The binder, a nanobody, covers a strand-rich face of human NATD1, running from a patch of charged side chains across a hydrophobic stretch to a tryptophan on a helix. All structures and outcomes here are computed predictions, judged at the interface, rather than measurements.

Target sequence: MAHSAAAVPLGALEQGCPIRVEHDRRRRQFTVRLNGCHDRAVLLYEYVGKRIVDLQHTEVPDAYRGRGIAKHLAKAALDFVVEEDLKAHLTCWYIQKYVKENPLPQYLERLQP

Starting nanobody: EVQLVESGGGLVQPGGSLTLSCAASGSTSGIRYMAWYRQAPGKKRELVAEINSGGSANYMDSVKGRFTISRDNAKNSVYLQMNSLRAEDTAVYYCAAIQRLPDGPYEMHWGQGTLVTVSS

The two are predicted to dock like this:
């Protein structure tokens, strides 16, 4: 276990403090608040058609990388696509990687070629 | 609030080179990434290259070794040097900036696009 000087203990995020993904539908982003709301990780999307979204950018602050935060963001975005009966473009390279590593049928059938 | 203006597109022969430029103006505080996207006729927009404020760059596989993204933070500008151009590089190229607002939400800003045509 690395001893970081970060304000938020990494072990708490990994073990006892659940990663909470919030969905801001107005600003079309998924967020995880970090360091008492001073920082956040995000996944940004846009509607590019009536029922089509483009998953465009994923960013996790450097101090919090490697802790599974981006995976939680990607999962939340893809679950949203499935739950809302949408189609998706995957412009963001991280989420392309995520789908390659987690090729669930319900995700794959919603991807635009 | 953030305006992005691309330039440098044009007609070029296969194997040729072009340099695209994009300048950000307006309320540019908090821009974390700048990037180039492209969209060919009848295709989805795709991320070509991105660069963070520290100068770390990433590229799509098909352009690695041929394209170089660079950034001038003092001018809030991003550049794409495109070498060894191929017909499949023909597209409208869009500059983008990812900005973190003071209250924490992010915004993505787009330019109007500049056309690159690779044709003999």
């Amino acid at each position: 276990m690395a001893h970081s000087a970060a304000a938020v203990p990494l072990g708490a995020l990994e073990q006892g403090c659940p990663i909470r993904v919030e969905h801001d539908r107005r600003r079309r982003q998924f967020t995880v608040r970090l360091n008492g709301c001073h920082d956040r990780a995000v996944l940004l999307y846009e509607y590019v058609g009536k029922r089509i979204v483009d998953l465009q950018h994923t960013e996790v602050p450097d101090a919090y990388r490697g802790r599974g935060i981006a995976k939680h963001l990607a999962k939340a975005a893809l679950d949203f696509v499935v739950e809302e009966d949408l189609k998706a473009h995957l412009t963001c390279w991280y989420i392309q990687k995520y789908v390659k590593e987690n090729p669930l049928p319900q995700y794959l059938e919603r991807l635009q070629p | 609030e953030v305006q992005l203006v691309e330039s440098g597109g044009g007609l070029v022969q296969p194997g040729g080179s072009l340099t695209l430029s994009c300048a950000a103006s307006g309320s540019t505080s908090g821009i974390r990434y700048m990037a180039w996207y492209r969209q060919a006729p009848g295709k989805k927009r795709e991320l070509v290259a991105e660069i963070n404020s520290g100068g770390s760059a990433n590229y799509m596989d098909s352009v690695k070794g041929r394209f170089t993204i660079s950034r001038d933070n003092a001018k809030n500008s991003v550049y794409l040097q495109m070498n060894s151009l191929r017909a499949e590089d023909t597209a409208v190229y869009y500059c983008a900036a990812i900005q973190r607002l003071p209250d924490g939400p992010y915004e993505m800003h787009w330019g109007q696009g500049t056309l690159v045509t690779v044709s003999s």

Numbering is sequential along each chain, not by an antibody scheme. At the start, CDR3 lies across the target's strands, CDR1 meets target His57 and Glu59, and CDR2 and framework residues surround target Trp93. Each candidate edits the parent sequence, meaning the best design so far.

Here's the takeaway for Y106Q with M108N: predicted binding deteriorates sharply. In the parent sequence, CDR3 Tyr106 rests against target Arg40, Val42, Leu44 and Glu59, while binder Met108 touches target Gln56. The candidate cannot be placed reliably on the target, so its contacts are unknown. Smaller polar amides plausibly cover this partly hydrophobic surface poorly, but the edits cannot be judged separately.

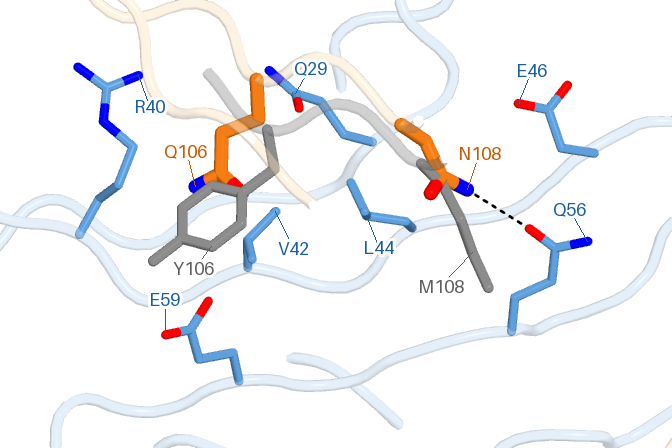
Y106Q and M108N near target Val42, Leu44 and Gln56, with old side chains gray, new ones orange and target residues blue. Dashes in these pictures mark polar contacts in a single prediction; some don't hold up in repeat predictions, and the text doesn't count them.

If Y33L, N58W and Y106H were made, binding would probably be severely compromised. These edits disturb all the CDRs: Tyr33 lies against target His57 and Glu59, Asn58 against target Trp93, and Tyr106 across the strands. No dependable arrangement of the complex emerges, leaving the cause unresolved, and the parent sequence stays.

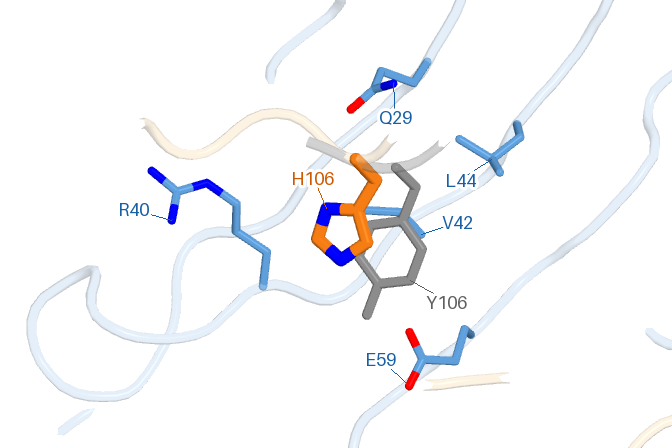
Y106H beside target Gln29, Arg40, Val42, Leu44 and Glu59.

With R100Y and P105E, the binder is expected to bind less tightly. CDR3 Arg100 forms a salt bridge with target Asp39 and a hydrogen bond to the target's His38 backbone, whereas tyrosine only grazes them. Binder Glu105 gains a salt bridge with target Arg27, but CDR1 loses its hold on target Glu59. The losses seem to outweigh the new charge pair.

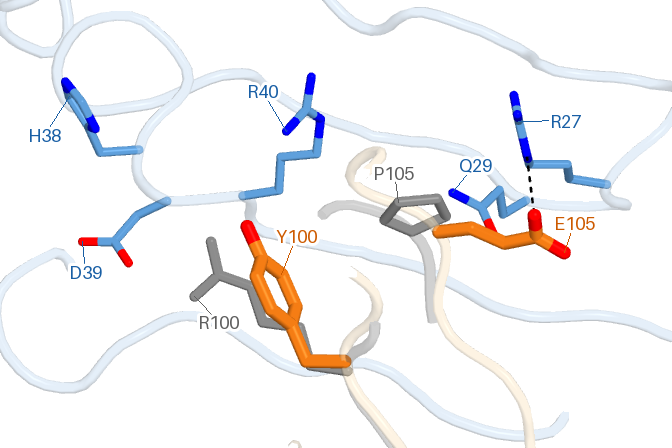
R100Y and P105E with target Arg27, His38, Asp39 and Arg40.

Carrying G104D, the modelled complex appears about as stable as that of the parent sequence. The new CDR3 aspartate keeps glycine's backbone hydrogen bond to target Arg40 and adds salt bridges with target Arg33 and Arg40. However, binder Arg100 lets go of target His38 and Asp39. This looks like an even trade, and the edit is not kept.

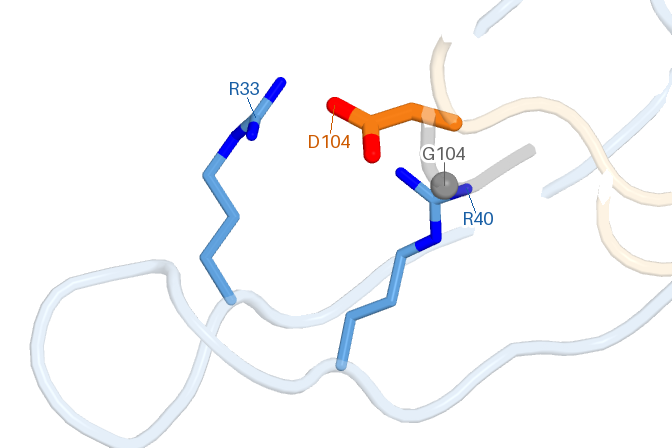
G104D beside target Arg33 and Arg40.

Next to the parent sequence, the R100N variant is predicted to bind worse. Asparagine hydrogen-bonds to target Arg40 but gives up arginine's links to target His38 and Asp39. Since tyrosine also loses them, a long, positive side chain appears better suited to reaching the aspartate from this CDR3 position.

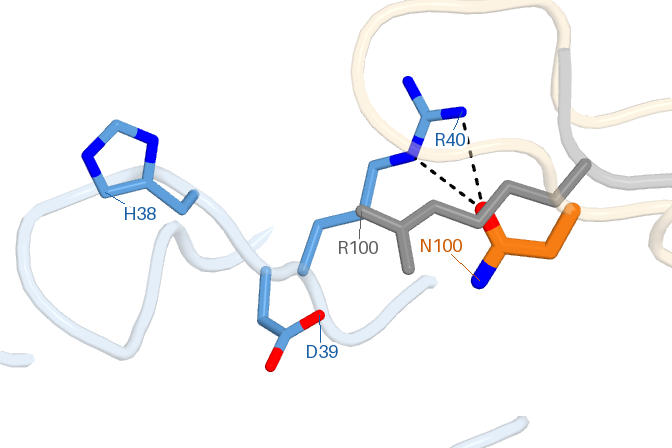
R100N with target His38, Asp39 and Arg40.

In terms of predicted binding, N58A with G104Y is probably a step backward. In CDR2, alanine still touches target Trp93. In CDR3, Tyr104 leans on target Arg27 but lacks glycine's backbone hydrogen bond to target Arg40, and CDR1 packing against target Glu59 fades. The ring may shift the loop, though neither edit is isolated, and both are dropped.

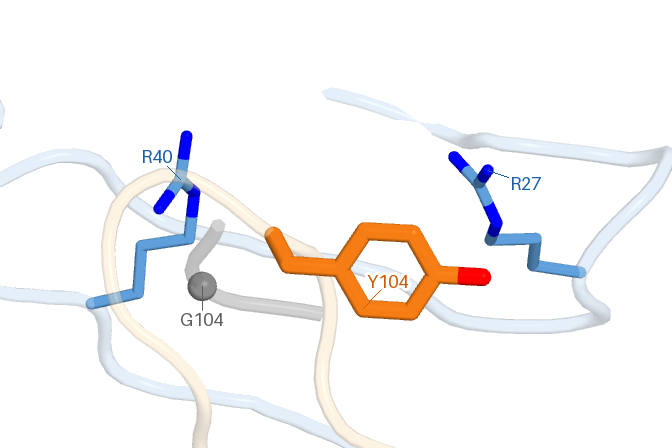
G104Y near target Arg27 and Arg40.

The takeaway for M108L is that computed binding deteriorates greatly. Binder Met108 lies against target Gln56, and with leucine the model finds no trustworthy placement. A branched side chain may fit badly where flexible methionine fits, but no new contacts are available to explain so large an effect.

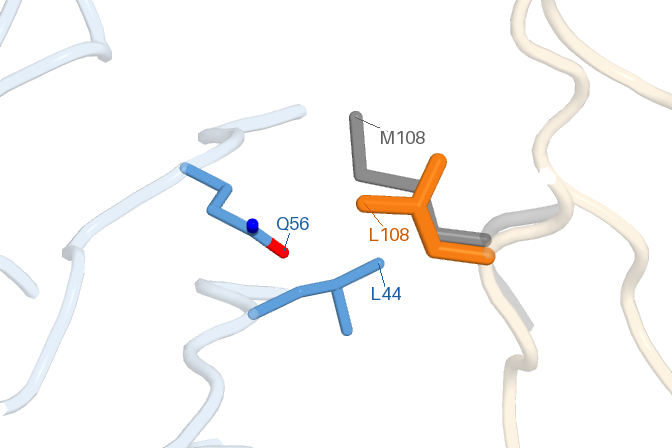
M108L beside target Leu44 and Gln56.

If I98H, D103W and M108Y were made, binding would be expected to suffer badly. In CDR3, Ile98 touches target His57, Asp103 only brushes target Arg40, and Met108 meets target Gln56. With rings at all these positions, the binding geometry becomes uncertain. Crowding is possible, and losing methionine may contribute, as the previous candidate suggests.

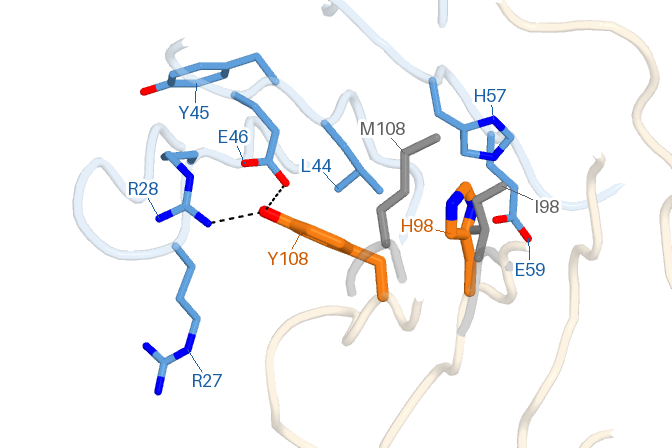
M108Y and I98H with target Leu44, His57 and Glu59.

With P105L, the binder is expected to bind more tightly. Proline at this CDR3 position touches target Arg27, while leucine settles against target Gln29 and Arg40. Binder Ile98 now reaches target Leu44, and binder Asp103 gains a backbone hydrogen bond to target Arg40, although some packing by binder Arg32 and Tyr106 is lost. Leucine's longer reach and freer backbone may seat the loop better. This candidate becomes the parent sequence.

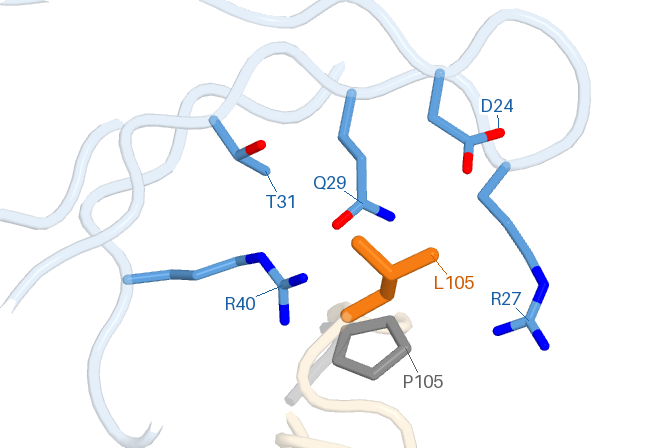
P105L among target Asp24, Arg27, Gln29, Thr31 and Arg40.

Carrying G30N, Y33R and I98L, the modelled complex appears slightly more stable than that of the parent sequence. Binder position 30 makes no lasting contact before or after. Binder Arg33 trades tyrosine's packing for a salt bridge with target Glu59, but sits near the like charge of target Arg65. Binder Leu98 touches target His57 and Glu59, where isoleucine touches Leu44 and His57. The small gain cannot be assigned to one edit, and all three are carried forward.

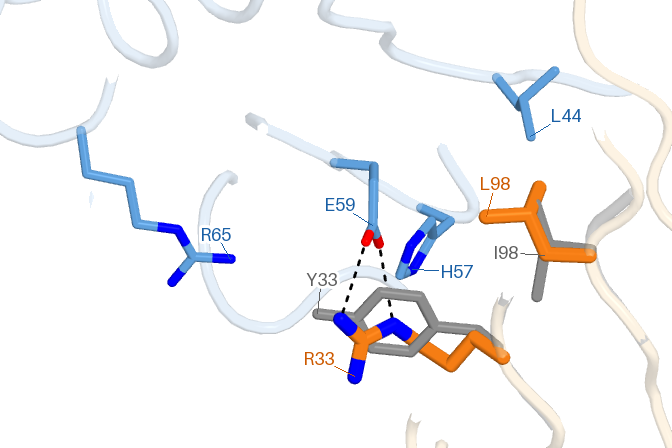
Y33R and I98L with target Leu44, His57, Glu59 and Arg65.

Next to the parent sequence, the variant with Y59K, L105D and Y106M is predicted to bind worse. Binder position 59 stays at the fringe of target Trp93. Binder Asp105 forms salt bridges with target Arg27 and Arg40 but loses leucine's packing against Arg27 and Gln29. Binder Met106 retains only target Val42, without tyrosine's hydrogen bonds. Added charge pairs apparently fail to replace a close fit.

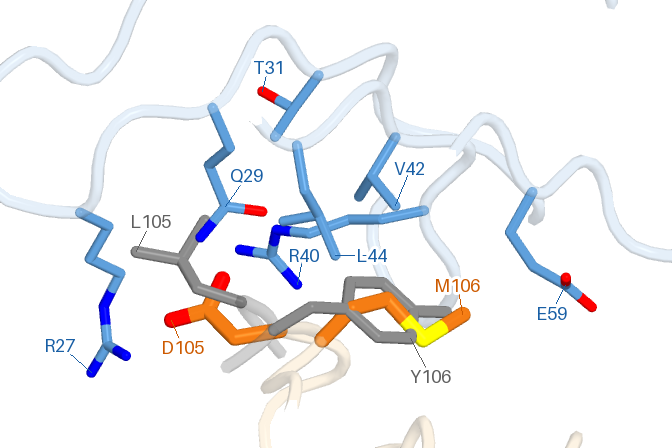
Y106M and L105D with target Arg27, Gln29, Arg40 and Val42.

In terms of computed binding, G104H is neither a gain nor a loss. Histidine preserves the backbone hydrogen bond to target Arg40, rests against target His38 and Arg40, and bonds to the His38 backbone. Meanwhile, binder Asp103 loses its bond to Arg40, and binder Met108 leaves target Leu44. As with aspartate, local gains seem to be offset elsewhere, so glycine stays.

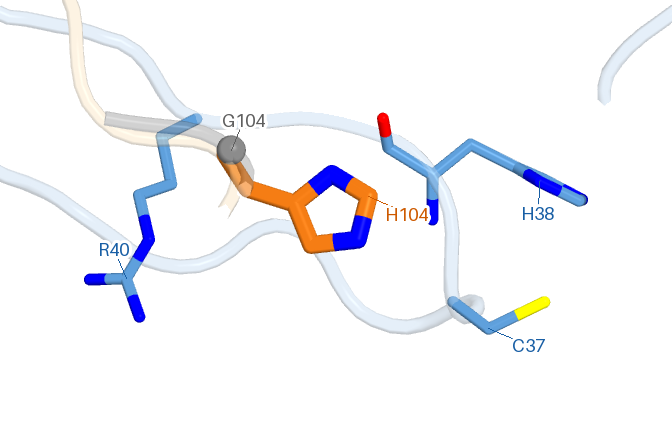
G104H beside target Cys37, His38 and Arg40.

Here's the takeaway for R33Y, L98E and D103E: predicted binding holds steady. Binder Tyr33 and Glu98 both hydrogen-bond to target His57, but target Glu59 loses its salt bridge to position 33 and gains a negative neighbor in Glu98. Binder Glu103 keeps aspartate's salt bridge with target Arg27 but not its backbone bond to target Arg40. These effects may cancel, and the parent sequence is unchanged.

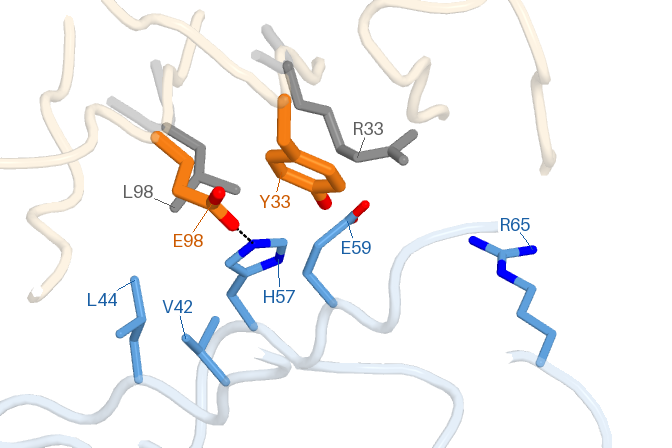
L98E and R33Y with target His57, Glu59 and Arg65.

If R33Y and Y106R were made, binding would be expected to improve. Binder Arg106 keeps tyrosine's hydrogen bonds to target Gln29 and the Arg40 backbone, still covers target Val42 and Leu44, and adds salt bridges with target Asp39 and Glu59. Its hydrocarbon stem and charged tip seem to suit a hydrophobic patch flanked by acids. Binder Tyr33 returns to target His57, giving up a salt bridge but removing the positive charge near target Arg65. Either edit may contribute, and both enter the parent sequence.

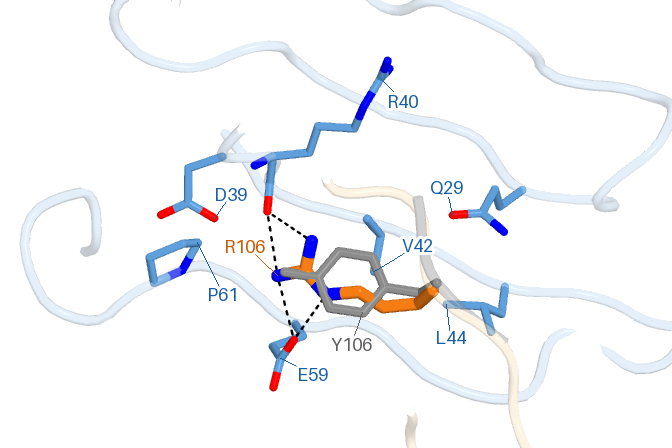
Y106R among target Asp39, Arg40, Val42, Leu44 and Glu59.

With N58H, R106Y and M108R, the binder is expected to bind far less tightly. Binder His58 still meets target Trp93, but Tyr106 forfeits the salt bridges to target Asp39 and Glu59. Binder Arg108 keeps methionine's contact with target His57 and adds Leu44 and Gln56, yet framework hydrogen bonds to target Trp93 and Gln112 disappear. The combination may unsettle the interface well beyond CDR3.

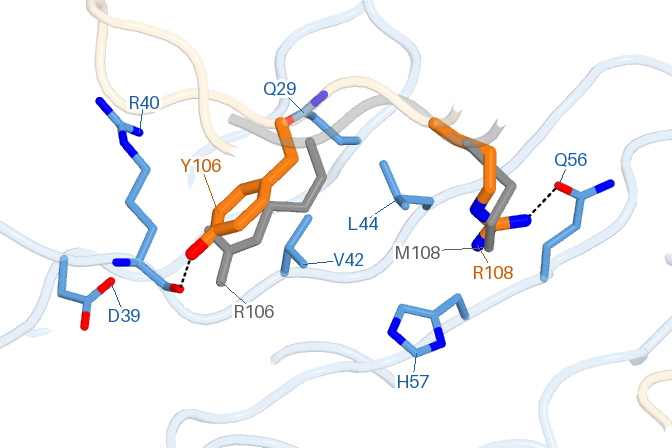
R106Y and M108R with target Asp39, Val42, Leu44, Gln56 and His57.

Carrying M108L, the modelled complex appears less stable than that of the current parent sequence. Leucine touches target Gln56 instead of methionine's partner His57, and binder Leu47 loses its backbone hydrogen bond to target Trp93. The same edit now fares poorly in two backgrounds, suggesting that shape matters here beyond hydrophobicity.

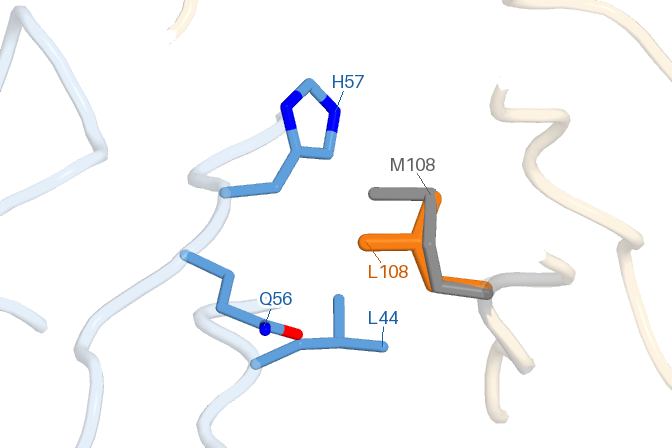
M108L beside target Leu44, Gln56 and His57.

Next to the parent sequence, the variant with Y33R, R106Y and E107V is predicted to bind worse. Binder Arg33 pairs with target Glu59 but again approaches target Arg65, while binder Tyr106 covers the strands without arginine's salt bridges. Binder Val107 scarcely reaches target Arg27, with which glutamate forms a salt bridge. Poorer charge matching is a likely cause, and none of the edits is kept.

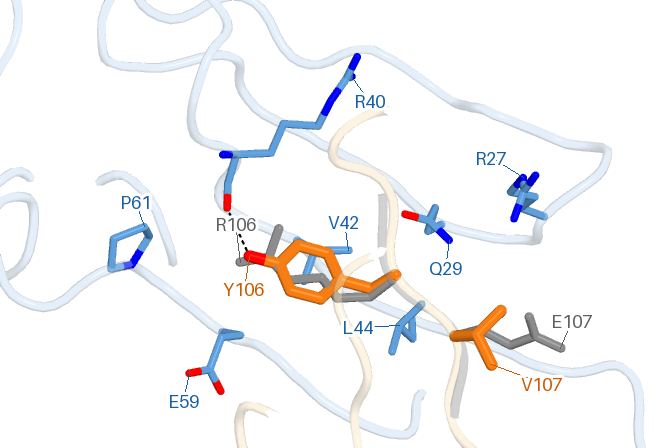
R106Y and E107V with target Arg27, Arg40, Val42 and Glu59.

The best design overall carries G30N, I98L, P105L and Y106R, with tyrosine restored at position 33. It is predicted to bind far better than the starting nanobody, and its interface is modelled with confidence.

Final nanobody: EVQLVESGGGLVQPGGSLTLSCAASGSTSNIRYMAWYRQAPGKKRELVAEINSGGSANYMDSVKGRFTISRDNAKNSVYLQMNSLRAEDTAVYYCAALQRLPDGLREMHWGQGTLVTVSS

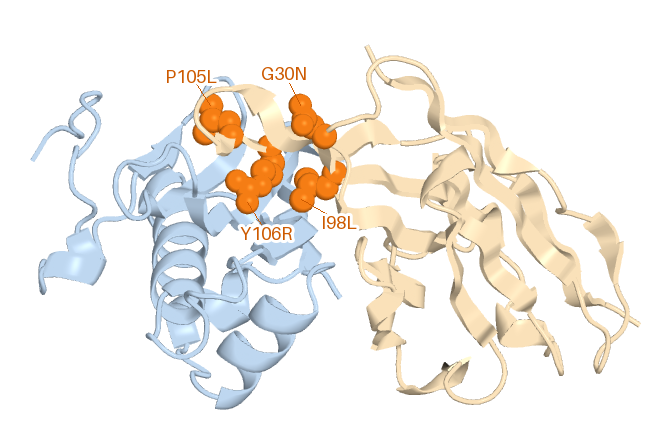
The whole final complex, with the target pale blue, the binder pale orange and side chains that differ from the start as orange spheres.

Against this target, the predictions favor a CDR3 that combines close packing with well-placed charge. At binder position 105 they favor leucine, the only edit to help on its own, lying against target Arg27, Gln29 and Arg40. At 106 they favor arginine, spanning target Val42 and Leu44 and pairing with Asp39 and Glu59, together with binder Tyr33 on target His57. Binder Arg100 is worth keeping for target Asp39, as is flexible Met108 for target His57.

The favored design also has binder Leu98 against target Leu44 and His57, and acidic binder residues at 103 and 107 facing the target's arginines. Binder Leu47, Glu50, Asn58 and Met60 enclose target Trp93, while framework Tyr37, Lys44 and Arg45 hold target His89, Thr91 and the C-terminus. None of these supporting positions is tested alone.

The predictions argue against replacing binder Arg100 with a neutral residue or Met108 with leucine. Candidates with glutamine, histidine or methionine at 106 also fare poorly, though always alongside other edits. Larger side chains at binder Gly104 bring no net gain, a reminder that a new contact appears useful only when it outweighs those it displaces.